# Nanobody mutations against a Eubacteriales lipoprotein

The target is a Eubacteriales protein annotated with a prokaryotic membrane lipoprotein lipid attachment site, possibly just one domain of it: MSCPNCKCNKSKISNDEYEELKEYFKDEIQDYKIVDYIKDNGNHSSYVEVELEDYIVEIEDIDTDNLNLDKVIDALIRNSVK

The starting nanobody is: QVQLVETGGGLVQAGGSLRLSCVASGGTENIFGMGWFRQAPGKERDFVAGISIRKGRTYYQDSVKGRFTISRDNAKNTVYLQMNSLKPEDTAVYYCKASLMFFGENLRIELVWGRGTLVTVSS

Modelled complex:
Amino acid sequence: MSCPNCKCNKSKISNDEYEELKEYFKDEIQDYKIVDYIKDNGNHSSYVEVELEDYIVEIEDIDTDNLNLDKVIDALIRNSVK
Amino acid sequence: QVQLVETGGGLVQAGGSLRLSCVASGGTENIFGMGWFRQAPGKERDFVAGISIRKGRTYYQDSVKGRFTISRDNAKNTVYLQMNSLKPEDTAVYYCKASLMFFGENLRIELVWGRGTLVTVSS
Repeated sequence: MSCPNCKCNKSKISNDEYEELKEYFKDEIQDYKIVDYIKDNGNHSSYVEVELEDYIVEIEDIDTDNLNLDKVIDALIRNSVK
Repeated sequence: QVQLVETGGGLVQAGGSLRLSCVASGGTENIFGMGWFRQAPGKERDFVAGISIRKGRTYYQDSVKGRFTISRDNAKNTVYLQMNSLKPEDTAVYYCKASLMFFGENLRIELVWGRGTLVTVSS
């Protein structure tokens, strides 16, 4: 463990841990939607807005083509578990 | 900080039953899922059963379906694993796990493990 502040959290999670979290997120997500916007340079971009009970999560680095719940959950786990 | 304490492990003959308990204490309001994993000597820690906190939906490894039941007592912040029809291959250290969700600038997930309780099933 070489992380200076020991937030080196247990680093990677196992496949079984991932599958468990996936099931829990199916129960926590109330809705999600693609939000389109125009950047300062005029280019179009998008992010995904995920609604939890009392919190909204914005996911910017996600492929919105054929977006489904599994892709949203995968992105949530990747962005939230270190 | 959330702390998890498992109890209920022991020695039992094949075909017998045990009930494991996991009591959560500390900042338990952030727990959104709890579950049981097990680790036999020389093997990786494997998922056994889980329960979502908000909806109470339960999930099981195929090999324990119909034999093990996970349940929860919200008033006590306690999760149980009822283990019936035990087999020698169920012998392992059983770990309670809590999945915590924290809100802030960004969503953060933490996983917390108990110290484990040994279950030995003799033939």

The site centres on a helical stretch of the target, where acidic D16, E17, E20, E23, D27 and E28 surround L21, Y24 and F25. Target L52 to V57 and L76 to K82 complete it. Numbering is sequential along each chain, with no antibody scheme, and mutations are always in the binder. Nothing here was made or tested: all structures and binding effects are predictions.

Step 1. Q: G33 in CDR1 only grazes target Y24. What does G33L do? A: It is predicted to improve binding and becomes the current lead. Leucine rests against target E20 and Y24, probably filling space that glycine left empty, although binder M34 loses its backbone hydrogen bond to Y24.

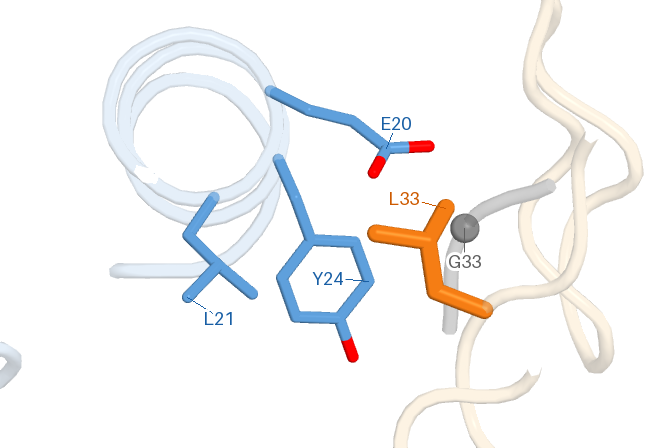
G33L beside target E20, L21 and Y24, with the old side chain gray, the new one orange and target residues blue. These views use one predicted model apiece and draw its polar contacts as dashes; only those that persist from model to model count as bonds in the text.

Step 2. Q: I109 in CDR3 touches target F25, S80 and V81 and shares a backbone hydrogen bond with S80. What about I109T? A: A much weaker binder is expected, so I109 stays. Threonine keeps the backbone bond and adds a hydrogen bond to S80 but loses F25, suggesting that the nonpolar contact is worth more.

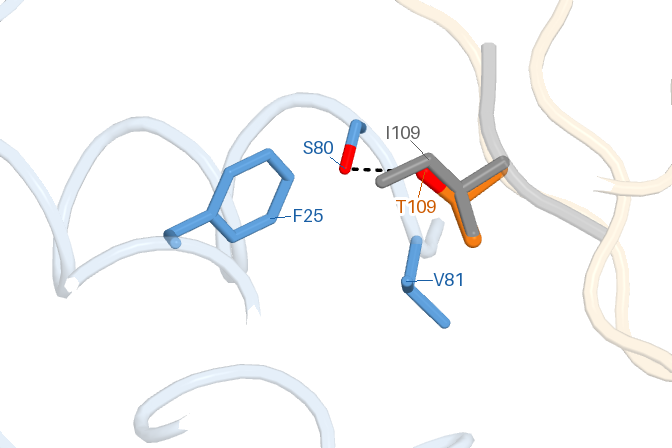
I109T with target F25, S80 and V81.

Step 3. Q: R54 in CDR2 forms salt bridges with target E53 and D54, while L111 in CDR3 touches target I13 and E17. How do R54Y and L111K fare? A: They are predicted to impair binding severely and are dropped. The variant cannot be placed reliably, so its contacts are unknown. Either the lost charge at 54 or the added charge near I13 could be responsible.

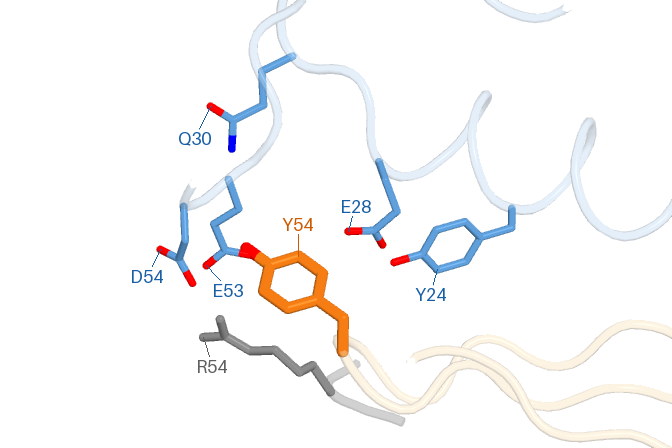
R54Y, laid onto the earlier design's pose, with target Y24, E28, Q30, E53 and D54.

Step 4. Q: F103 in CDR3 lies against target Y55, and L111 against target I13 and E17. What follows from F103W with L111Y? A: The pair is expected to make a far weaker binder and is discarded. Tryptophan reaches target L52, Y55 and V57, while tyrosine meets I13 and V81. These contacts do not explain the loss.

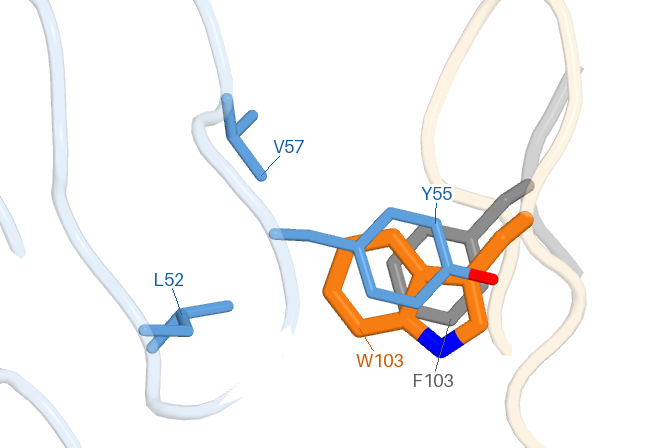
F103W with target L52, Y55 and V57.

Step 5. Q: S99 in CDR3 just brushes target L21, and L111 touches target I13 and E17. What if S99I accompanies L111Y? A: Predicted binding is about unchanged, and the current lead stands. The nanobody shifts, bringing I99 to target E17 and Y111 to target K12. Gains and losses across the interface may roughly cancel.

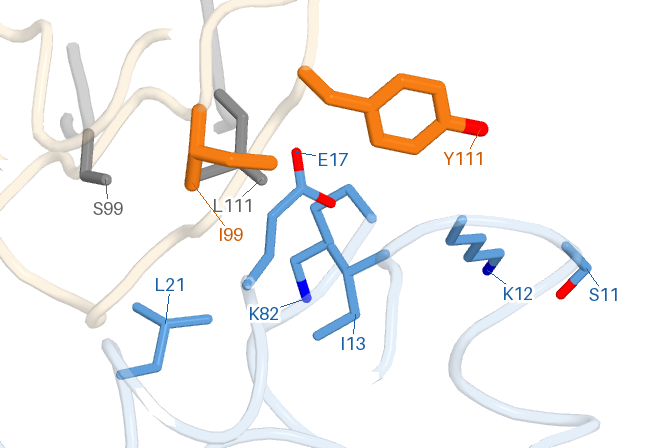
L111Y and S99I with target S11, K12, I13, E17, L21 and K82.

Step 6. Q: L33 contacts target E20 and Y24, and S99 skims target L21. How does L33R with S99T compare? A: It is predicted to impair binding sharply, and neither mutation is kept. Arginine forms a salt bridge with E20 but leaves Y24, while threonine still hardly reaches L21. The new charge pair may not repay the lost packing.

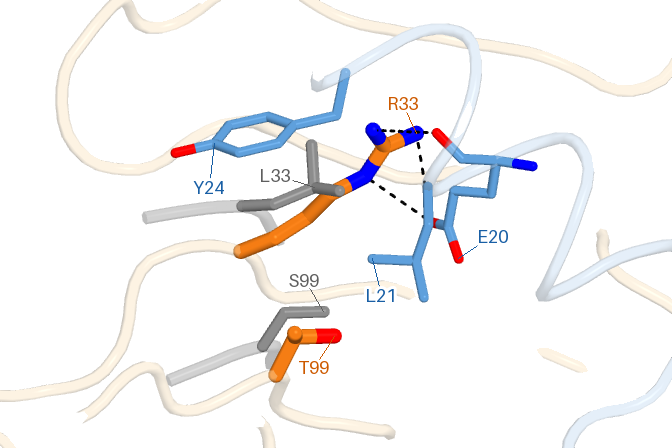
L33R and S99T with target E20, L21 and Y24.

Step 7. Q: R108 in CDR3 lies against target K82, and L111 against target I13 and E17. What do R108L and L111F bring? A: This variant is expected to be a stronger binder and takes over as the current lead. L108 still touches K82, F111 adds target L21 and V81, and binder R45 gains salt bridges to target D16 and E17. Relief of charge repulsion and fuller nonpolar packing could both contribute.

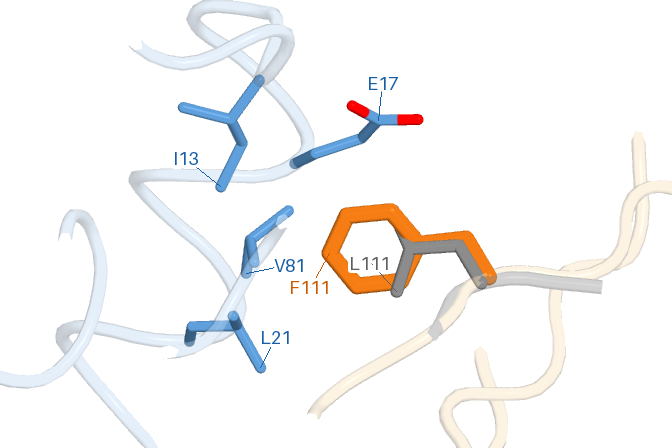
L111F with target I13, E17, L21 and V81.

Step 8. Q: F32 in CDR1 touches target L21 and Y24, and R54 pairs with target D54. What happens with F32L and R54K? A: Together they are predicted to improve binding, and both join the current lead. Lysine keeps the salt bridge, while leucine only grazes Y24. The benefit may be indirect: binder G35 gains a backbone hydrogen bond to target E20, M101 reaches target Y24, and F103 reaches target L52.

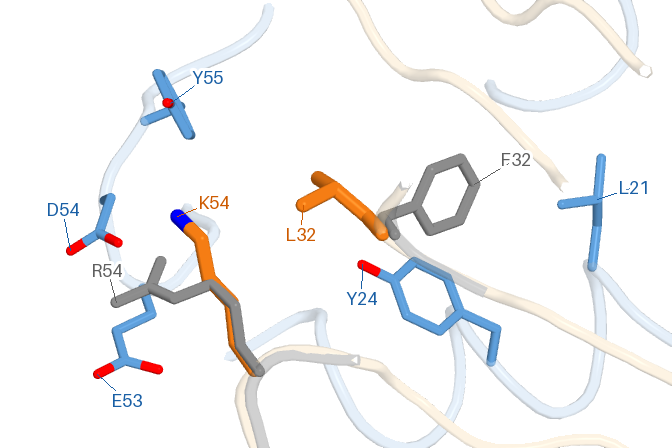
R54K and F32L with target L21, Y24, E53, D54 and Y55.

Step 9. Q: The backbone of G35 in CDR1 bonds to target E20, and F111 contacts target I13, E17, L21 and V81. What about G35D with F111D? A: A far weaker binder is expected, and both are rejected. D35 sits near E20 and D111 near E17, so like charges probably repel, and the ring's packing is gone too.

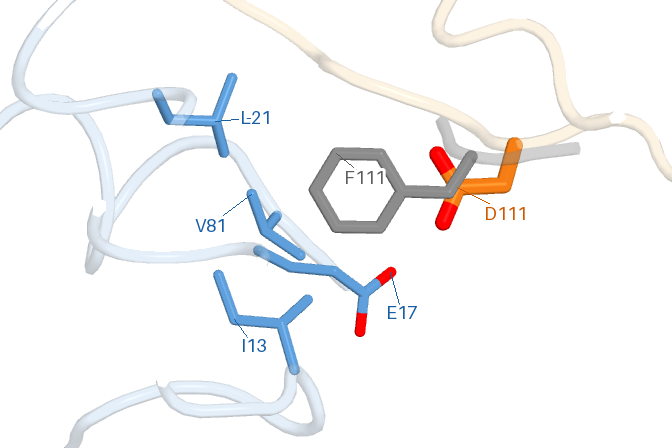
F111D with target I13, E17, L21 and V81.

Step 10. Q: I109 now touches target L21, F25, S80 and V81. What is the effect of I109L? A: It is predicted to impair binding greatly, so isoleucine remains. Leucine holds the backbone bond to S80 but loses L21 and F25. Threonine also missed F25, so isoleucine's shape seems to matter along with its hydrophobicity.

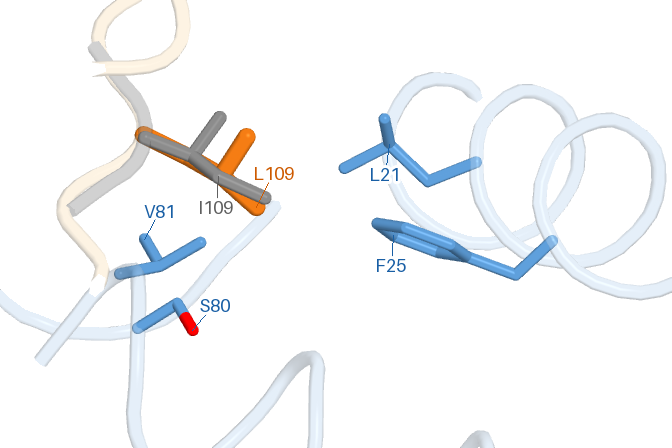
I109L with target L21, F25, S80 and V81.

Step 11. Q: L33 touches target E20 and Y24. Y59 in CDR2 lies along target E23 and Y24 and hydrogen-bonds to D27. How do L33F and Y59H fare? A: The pair is expected to be a much weaker binder and is set aside. The pose shifts, with F33 against target E20 and L21 and H59 bonded to E20. Both leave Y24, which may account for the loss.

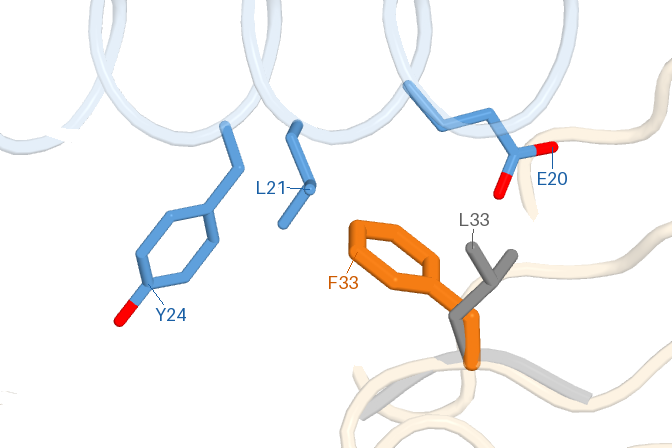
L33F with target E20, L21 and Y24, the old binder laid onto the new pose.

Step 12. Q: With L33 against target E20 and Y24, what does L33Y do alone? A: It is predicted to impair binding heavily, and leucine stays. Tyrosine keeps both contacts and hydrogen-bonds to E20, but binder G35 loses its bond to E20 and binder R45 its salt bridge to target E17. The ring may be too bulky for the neighbours to stay seated.

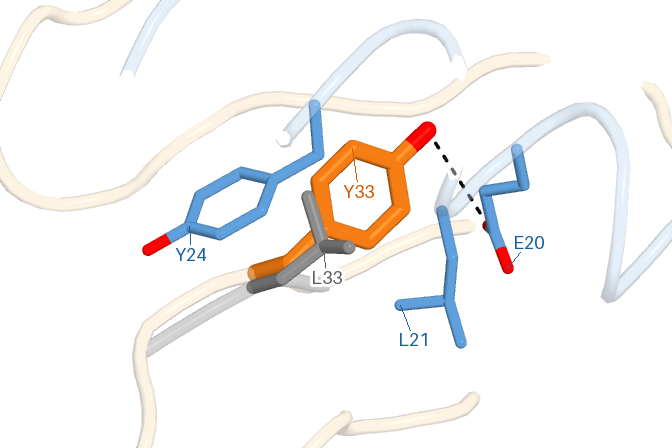
L33Y with target E20, L21 and Y24.

Step 13. Q: Y59 contacts target E23, Y24 and D27, while L107 in CDR3 contacts target V57, L76 and S80. What comes of Y59N with L107V? A: Expect a much weaker binder; the current lead is retained. Valine keeps the same partners, whereas asparagine keeps only the hydrogen bond to D27. Losing the ring's packing is a plausible cause, though the mutations are not separated.

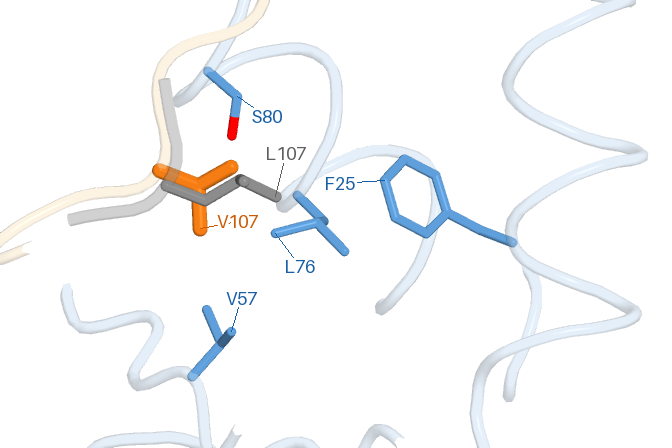
L107V with target F25, V57, L76 and S80.

Step 14. Q: G35 bonds to target E20 through its backbone, and F103 touches target L52, Y55 and V57. What about G35K with F103L? A: They are predicted to impair binding drastically and are not carried forward. No dependable model of the complex emerges. Position 35 may lack room for a side chain of either charge, but F103L could also be the cause.

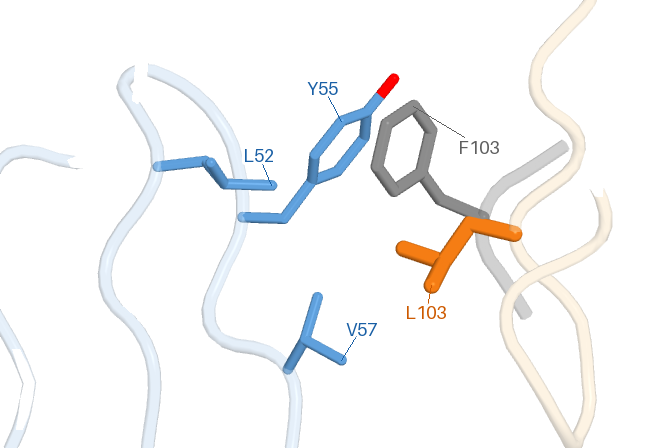
F103L with target L52, Y55 and V57.

Step 15. Q: L33 meets target E20 and Y24, and L108 meets target K82. How does L33Y do alongside L108H? A: This is expected to be a far weaker binder, so both leucines remain. Y33 keeps its partners, while H108 leaves K82 and only brushes target S80. L33Y alone was predicted to be very costly, so histidine's share is unclear.

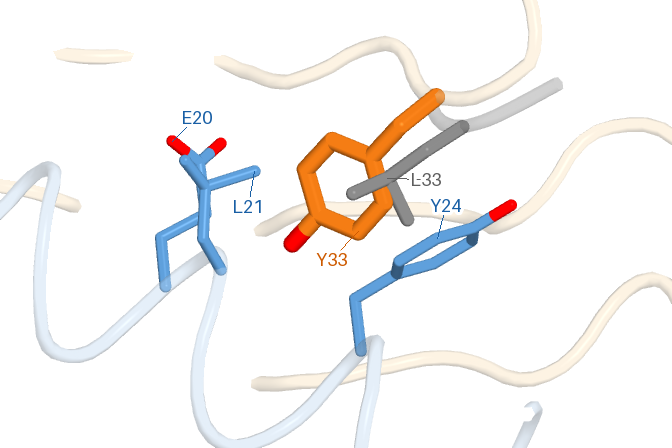
L33Y with target E20, L21 and Y24.

Step 16. Q: F103 rests on target L52, Y55 and V57. What does F103R change? A: It is predicted to impair binding severely, and phenylalanine is kept. Arginine gains a salt bridge to target D54 and still touches Y55, but gives up L52 and V57. This patch apparently values nonpolar contact above a charge pair.

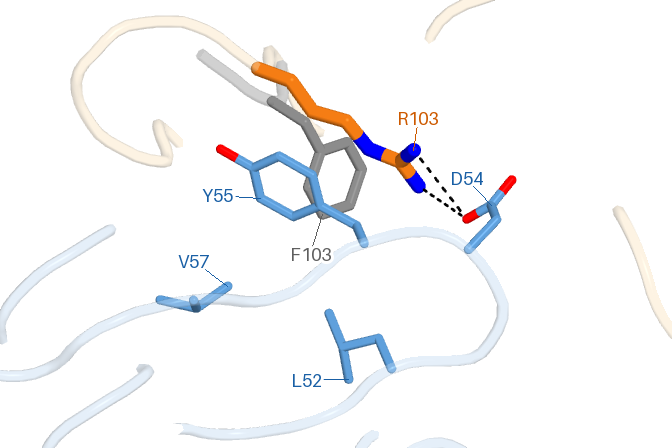
F103R with target L52, D54, Y55 and V57.

Step 17. Q: L32 grazes target Y24, and L33 contacts target E20 and Y24. What results from L32Y with L33R? A: A much weaker binder is expected, and the pair is dropped. Y32 touches Y24 and hydrogen-bonds to E20, and R33 forms a salt bridge with E20. However, R33 leaves Y24 and binder G35 loses its bond to E20, so the new polar partners may displace more useful contacts.

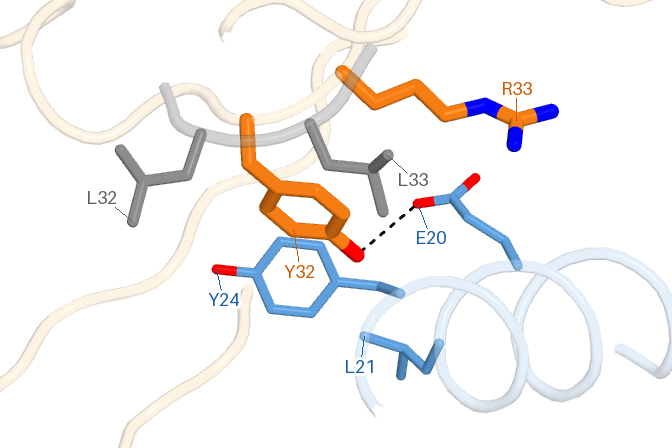
L33R and L32Y with target E20, L21 and Y24.

The best design is the one from step 8, carrying F32L, G33L, R54K, R108L and L111F. Its interface is modelled with confidence, and it is expected to be a far stronger binder than the starting nanobody.

Its sequence is: QVQLVETGGGLVQAGGSLRLSCVASGGTENILLMGWFRQAPGKERDFVAGISIKKGRTYYQDSVKGRFTISRDNAKNTVYLQMNSLKPEDTAVYYCKASLMFFGENLLIEFVWGRGTLVTVSS

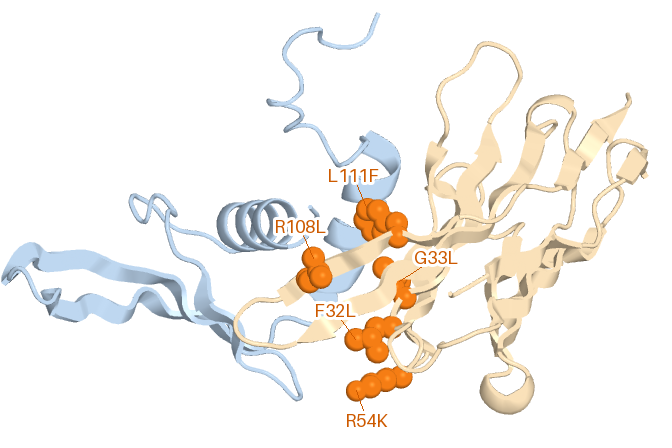
The whole final complex, with the target pale blue, the binder pale orange and side chains that differ from the start as orange spheres.

For this acidic target, the predictions favor well-fitted nonpolar side chains. Single mutations give the clearest evidence: leucine at binder position 33 against target E20 and Y24, isoleucine at 109 against L21, F25, S80 and V81, and phenylalanine at 103 against L52, Y55 and V57. Paired mutations suggest phenylalanine at 111, leucine at 108, tyrosine at 59 and glycine at 35, with its backbone bond to target E20.

Around this core, the favored design sets positive side chains against the target's acids: binder R45 with D16 and E17, K97 with E20, K54 with D54, and K55 with E28 and E53. The predictions argue against rings or arginine at 33, even conservative swaps at 109, charged side chains at 35 or 111, and trading nonpolar packing for an extra salt bridge or hydrogen bond.